The target is a type II toxin-antitoxin system toxin of the RelE/ParE family, from Streptomyces.

Target sequence: MRRCRVVYDPVAEKAHDAMPPRIRRRFDEVLAGTLATDPYGHGSSPVGGERDRRDATVDDVIIRYYVSGSVSTVTVVRVIRAEL

Starting nanobody, numbered sequentially like the target: QVQLVESGGGSVQAGGSLRLSCAASGSTSSIVVMGWFRQAPGKEREGVAALIVSNSKTYYANSVKGRFTVSLDNAKNTVYLQMNSLKPEDTALYYCAAVTADPSDSNTIRDAAYWGQGTQVTVSA

Folding the sequences together gives this model.
């Protein structure tokens, strides 16, 4: 699969932008090098039997996202940190 | 909706051990992170441990590393906190928390929407 562009819906964008800059930079690098090039790999799992509705852990961050293969786009809808 | 019920609290002498349980029910397949928090009287609630359900990766507060272990029995939808080498300063009401994938839920376990009622742990010198 070609490299996907990564977009964020409003809820996920707010959570993404709220990450400490060092953690956010690391997250962006890992996401770009893993799920953006292979959105069905890297330990990703389908949700509710829907192939294109996925959960994955990127570094220490959990994301829920959709894959739109026709436009090579990953749309992130949840960004969750296990921050104590 | 998710319901969390803690159990296993009690009184022990310093150096002792306890195992807390948190049983989840309801829409448990939606849970993505579970965690343990504690609050002593007059103090702010603090994070103790957390676990990512999908890969069992764990996180610990520095004050409990090496003494506490969080684990998950996915078949029973139950998270455990094994507390060893207990100290008087571990005395607190211990809460279980869960974050779901619901878009209206929190982005961190610290601000989770789902909490148990708490179970008391008392450690005497």
């Amino acid at each position: 699969m070609r490299r996907c562009r990564v977009v964020y819906d409003p809820v996920a964008e707010k959570a993404h932008d709220a990450m400490p800059p060092r953690i956010r930079r690391r997250f962006d690098e890992v996401l770009a090098g893993t799920l953006a090039t292979d959105p069905y790999g890297h330990g990703s799992s389908p949700v509710g039997g829907e192939r294109d509705r996925r959960d994955a852990t990127v570094d220490d961050v959990i994301i829920r996202y959709y894959v739109s293969g026709s436009v090579s786009t990953v749309t992130v809808v949840r960004v969750i940190r296990a921050e104590l | 909706q998710v319901q969390l019920v803690e159990s296993g609290g009690g009184s022990v002498q310093a150096g002792g051990s306890l195992r807390l349980s948190c049983a989840a029910s309801g829409s448990t397949s939606s849970i993505v992170v579970m965690g343990w928090f504690r609050q002593a009287p007059g103090k702010e609630r603090e994070g103790v441990a957390a676990l990512i359900v999908s890969n069992s990766k764990t996180y610990y507060a520095n004050s409990v590393k090496g003494r506490f272990t969080v684990s998950l029995d996915n078949a029973k939808n139950t998270v455990y906190l094994q507390m060893n080498s207990l100290k008087p300063e571990d005395t607190a009401l211990y809460y279980c928390a869960a974050v779901t994938a619901d878009p209206s839920d929190s982005n961190t376990i610290r601000d989770a929407a789902y909490w148990g009622q708490g179970t008391q742990v008392t450690v005497s010198a």

All structures and binding effects here are computed rather than measured, so they may be mistaken.

What does I52->W, in the binder's CDR2, do to the strength of the complex?

Prediction: Nothing notable. Tryptophan keeps isoleucine's contacts with the target's I62 and A82 and also reaches T57. Elsewhere, the binder's A50 and R110 each lose an interaction with target L84, perhaps offsetting the added surface. The starting design remains the running best.

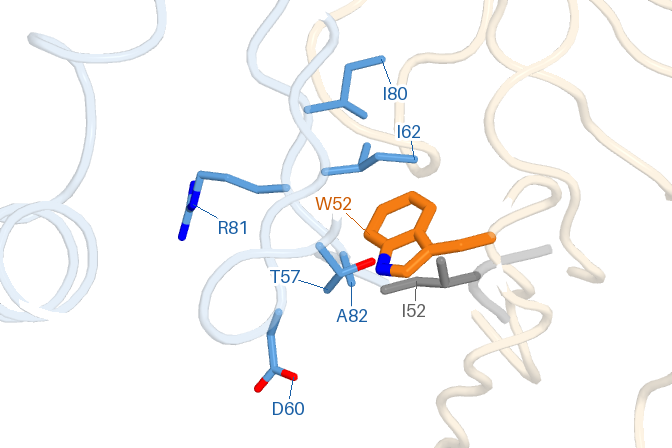
I52->W near target T57, I62 and A82, with the old side chain gray, the new one orange and target residues blue. Dashes in these pictures mark polar contacts in a single prediction; the text counts only contacts that most of the models share.

Does A101->Q, in CDR3, leave the nanobody binding better or worse than the running best?

Prediction: Neither; binding looks about equal. Alanine rests against the target's R64 and makes a backbone hydrogen bond to R78. Glutamine gains hydrogen bonds to target R53 and R64, but the bonds from binder positions 101 and 102 to R78 disappear, along with a few other contacts. It looks like an even trade.

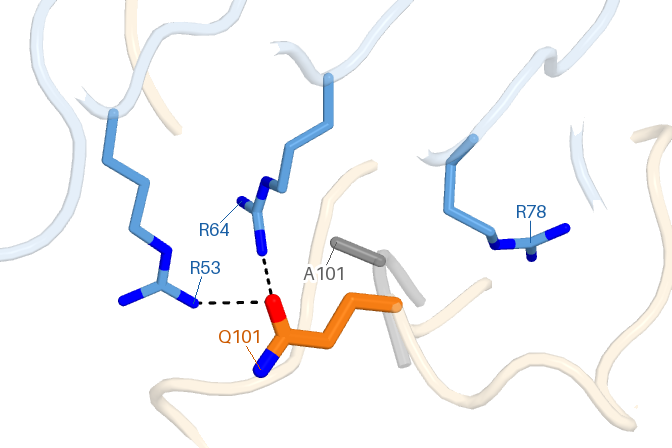
A101->Q with target R53, R64 and R78.

Does the CDR3 variant I109->L gain or lose affinity for the target?

Prediction: Neither; affinity is essentially unchanged. Isoleucine sits against the target's A82 and L84, whereas leucine only grazes R81, E83 and L84. This design seems to tolerate the looser fit.

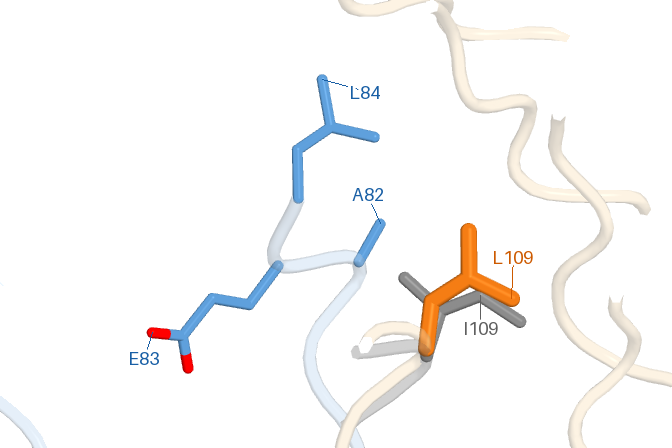
I109->L with target A82, E83 and L84.

Could you tell me whether Y59->F, in CDR2, loses or gains affinity relative to the running best?

Prediction: Neither gain nor loss. Removing the hydroxyl costs a hydrogen bond to the target's D60, but the ring still lies against D60 and A82. That bond apparently adds little.

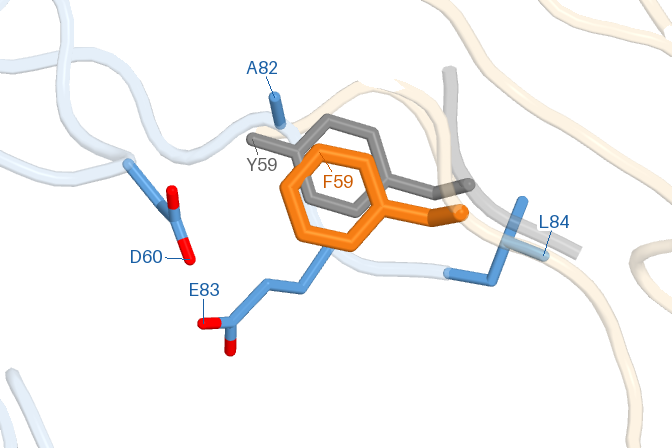
Y59->F with target D60 and A82.

Is it true that D102->N, in CDR3, would leave binding unaffected?

Prediction: Yes, essentially unaffected. Both residues hold the target's R78 through a backbone hydrogen bond, which may be why the negative charge is dispensable.

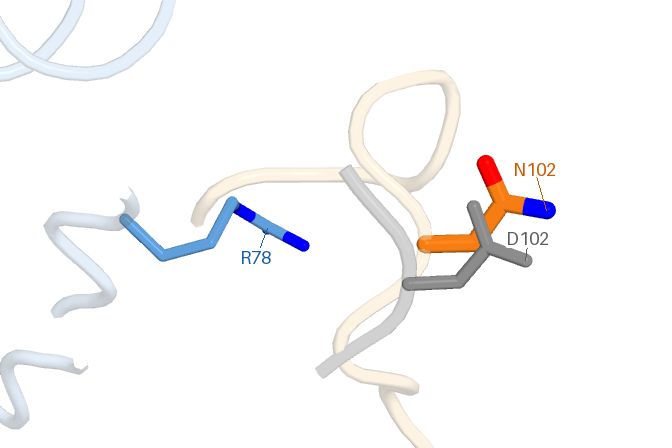
D102->N with target R78.

What does A101->S do to the strength of the complex?

Prediction: Nothing notable. Serine replaces alanine's packing against target R64 with a hydrogen bond and keeps the backbone bond to R78. A new hydrogen bond must repay the cost of shedding water, so it can easily break even.

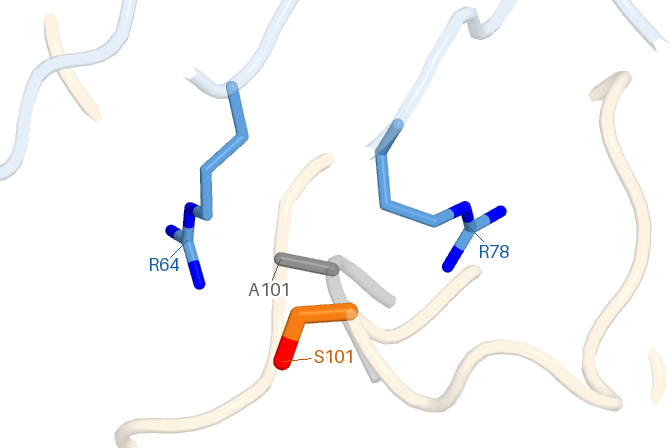
A101->S with target R64 and R78.

Is binding better or worse with S106->A, in CDR3?

Prediction: About equal. The backbone hydrogen bond to target R78 survives, suggesting that serine's hydroxyl is not needed. No mutation has been carried forward so far.

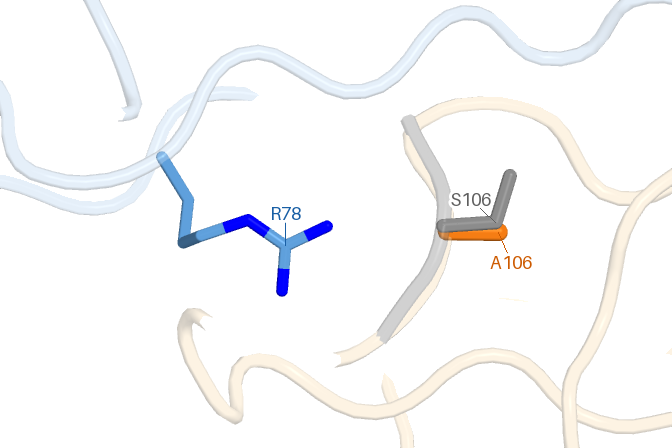
S106->A with target R78.

Does the CDR1 variant V32->I gain or lose affinity?

Prediction: It gains affinity. Valine contacts the target's I80, while isoleucine, one carbon larger, also reaches I62 and R64. It probably fills more of this largely hydrophobic patch on the target's strands. The binder's S54 also picks up a backbone hydrogen bond to target S45. This design becomes the running best.

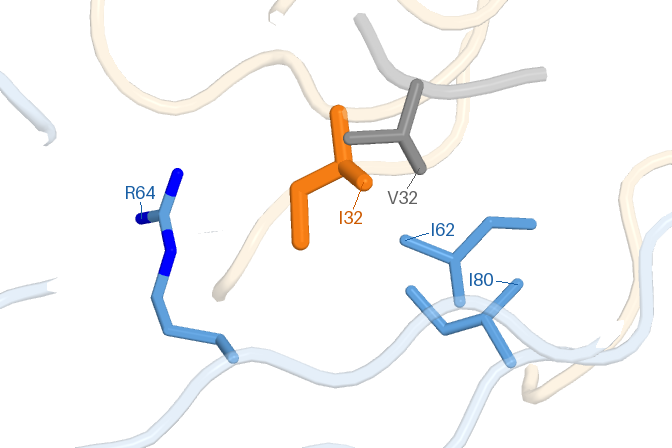
V32->I with target I62, R64 and I80.

Relative to the new running best, does A101->K lose or gain affinity?

Prediction: It loses a great deal. Lysine keeps alanine's contacts with the target's R64 and R78, but places a positive charge beside R64, and the binder's S54 loses its bond to target S45. Since neutral glutamine and serine are tolerated here in the starting design, repulsion is a likelier cause than size. Alanine stays.

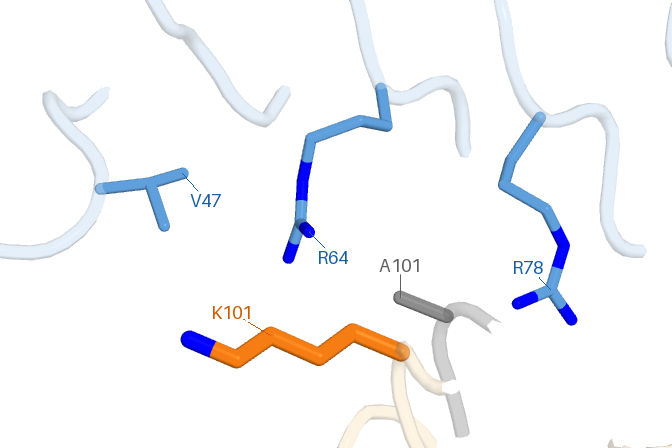
A101->K with target V47, R64 and R78.

Would T108->V, in CDR3, leave binding unaffected?

Prediction: No, binding would rise. Threonine only brushes the target's I80 and R81. Valine, similar in shape but with a methyl in place of the hydroxyl, settles against R81 and E83, whose side chains have nonpolar stems.

Next door, the binder's I109 gains a backbone-to-backbone hydrogen bond with target R81 and contact with A82. In CDR2, K57 and Y59 let go of target D60, and K57 meets T57 instead. The closer fit of CDR3 seems to outweigh those losses, and V108 joins I32 in the running best.

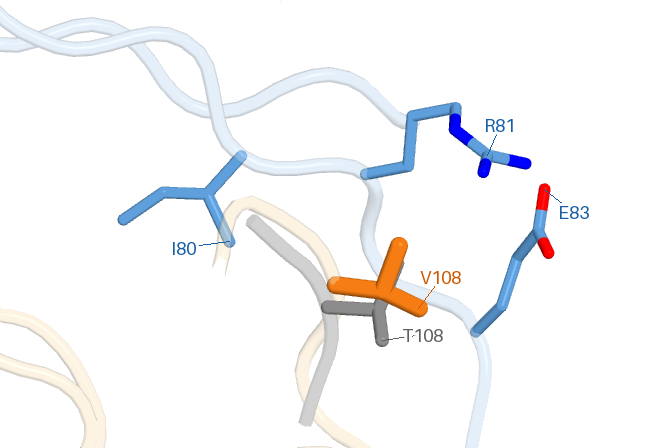
T108->V with target I80, R81 and E83.

What does R110->H, in CDR3, do to the strength of the complex?

Prediction: It weakens it. Arginine forms a salt bridge and a backbone-to-backbone hydrogen bond with the target's E83, and touches L84. Histidine, shorter and mostly uncharged, keeps only the L84 contact. CDR2 regains polar bonds to target D60 and adds one to T57, but these apparently cannot replace the hold on E83. Arginine stays.

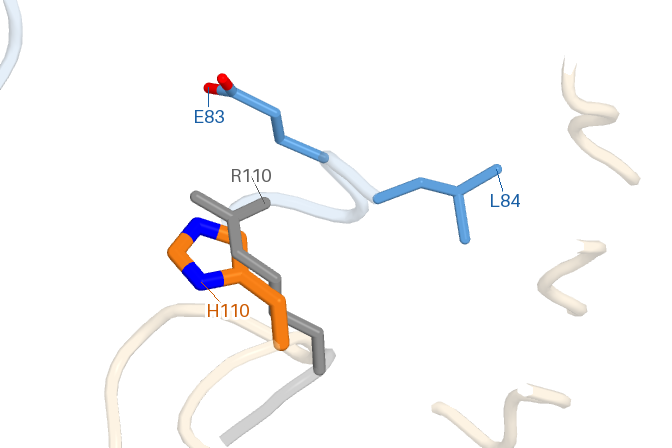
R110->H with target E83 and L84.

With D105->Q, in CDR3, does the nanobody hold the target more or less tightly than the running best?

Prediction: Neither; binding looks about equal. Both residues sit at the fringe of the interface, hardly reaching the target's R78. The binder's D102 recovers a backbone bond to R78, but the mutation is not kept.

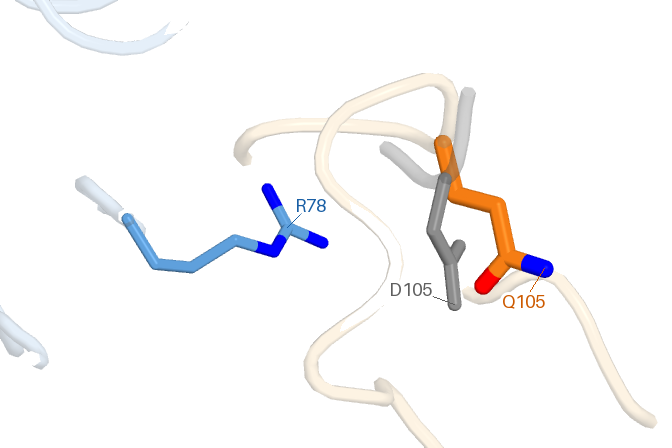
D105->Q with target R78.

Does the S106->V variant gain or lose affinity?

Prediction: It gains affinity. Valine makes the same backbone hydrogen bond to target R78 as serine, so its own contacts do not explain the gain. Further along, the binder's R110 adds packing against target E83 and a hydrogen bond to the backbone of L84. Alanine makes no difference here in the starting design, so perhaps valine's branched side chain steadies the loop. V106 is carried forward.

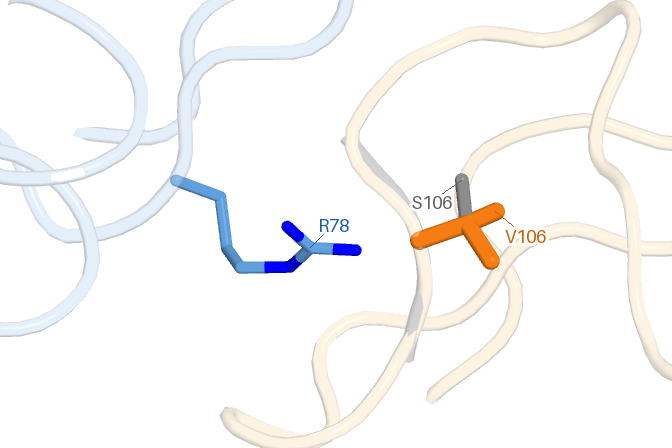
S106->V with target R78.

Could you say whether N107->D, in CDR3, loses or gains affinity against the running best?

Prediction: Neither gain nor loss. Aspartate keeps the contact with the target's helix residue A15 and the backbone pairing with R81, but drops asparagine's hydrogen bond to R78. The added charge forms no salt bridge, and asparagine stays.

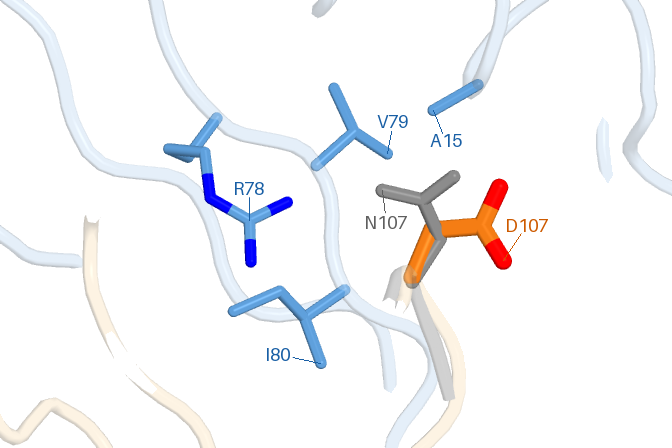
N107->D with target A15, R78, V79 and I80.

Is it true that I109->L, now made alongside I32, V106 and V108, would leave binding unaffected?

Prediction: No, binding would drop sharply. Leucine preserves the backbone bond to target R81 but loses isoleucine's contact with A82, and the binder's I32 slips away from target R78. The same mutation also gives up A82 in the starting design, at no predicted cost, so that contact alone cannot explain the drop. The loop's altered seating may now depend more on isoleucine's shape. The mutation is dropped.

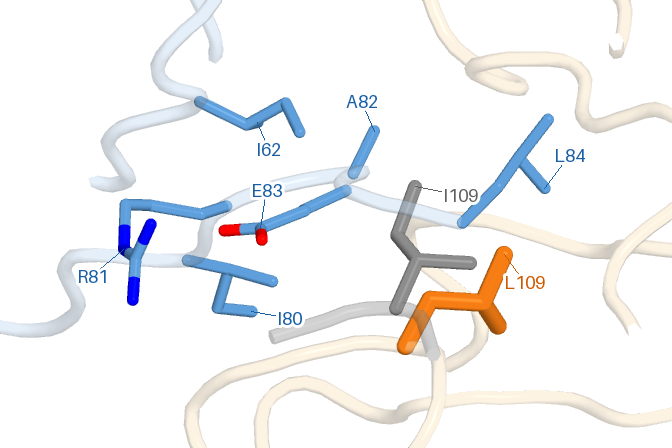
I109->L with target A82 and nearby I62, I80, R81, E83 and L84.

What does I109->Y do to the strength of the complex?

Prediction: It weakens it greatly. Tyrosine lies against the target's M19 and R81 and hydrogen-bonds to R81, but isoleucine's backbone pairing with R81 and its contact with A82 are gone. The ring may be too bulky for this arrangement of CDR3. Isoleucine stays.

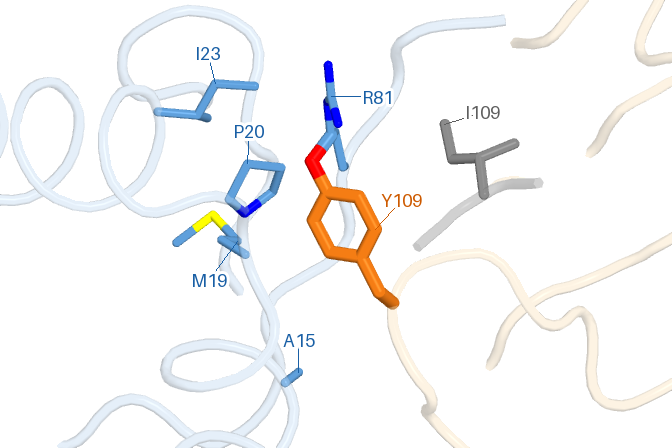
I109->Y with target A15, M19 and R81, the old binder laid onto the new pose.

Does I52->L leave the nanobody binding better or worse than the running best?

Prediction: Better. Isoleucine at this point touches only the target's I62, while leucine reaches D55 as well. The binder's N55 gains packing and a hydrogen bond with target S45, and Y59 bonds to T57, although I32 loses contact with target R78. Tryptophan's extra bulk brings no predicted gain in the starting design, so the benefit here may come from how leucine's shape lets CDR2 settle. L52 is kept.

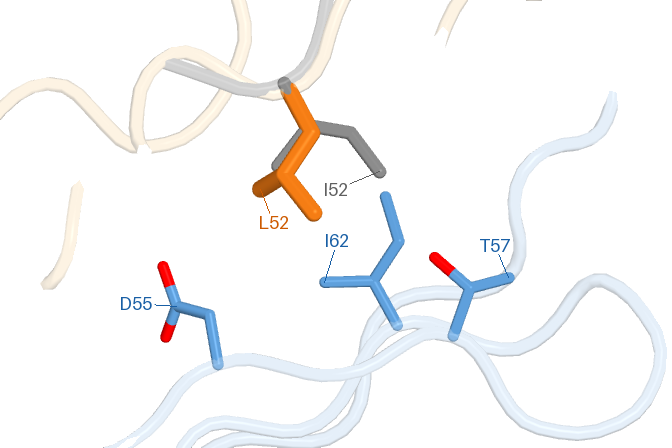
I52->L with target D55, T57 and I62.

The best design overall combines V32->I, I52->L, S106->V and T108->V, and is predicted to bind far better than the start, with a confidently modelled interface.

Final sequence: QVQLVESGGGSVQAGGSLRLSCAASGSTSSIIVMGWFRQAPGKEREGVAALLVSNSKTYYANSVKGRFTVSLDNAKNTVYLQMNSLKPEDTALYYCAAVTADPSDVNVIRDAAYWGQGTQVTVSA

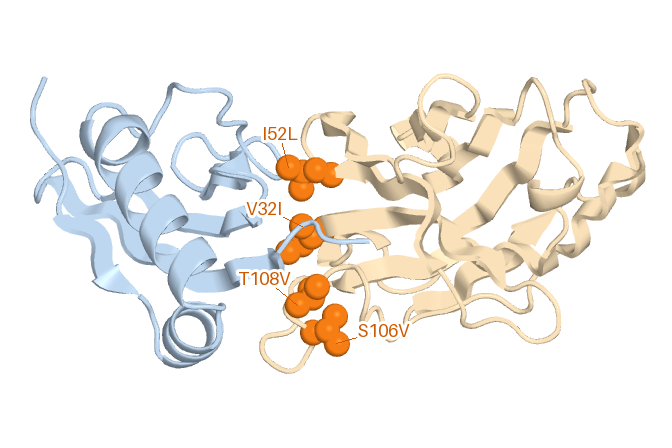
The final complex, with the target pale blue, the binder pale orange and the side chains that differ from the start as orange spheres.

What does this target want from a binder? The predictions favor a CDR3 that follows the target from R78 to L84, held largely by backbone hydrogen bonds: binder positions 100, 101 and 106 to R78, 107 and 109 to R81, and 110 to E83. Along that loop they favor valine at 106 and 108, isoleucine at 109 against target A82, and arginine at 110 for its salt bridge with E83. On the neighboring surface they favor medium-sized aliphatic side chains, with the binder's I32 against target R64 and I80, and its L52 against D55 and I62.

The polar changes tried at binder positions 59, 102, 105 and 107 make little predicted difference, as do neutral replacements at 101. The modelled results argue against a positive charge at 101 beside target R64, histidine at 110, and leucine or tyrosine at 109 once the other CDR3 mutations are in place. A swap tolerated in one design needs checking again when its neighbors change.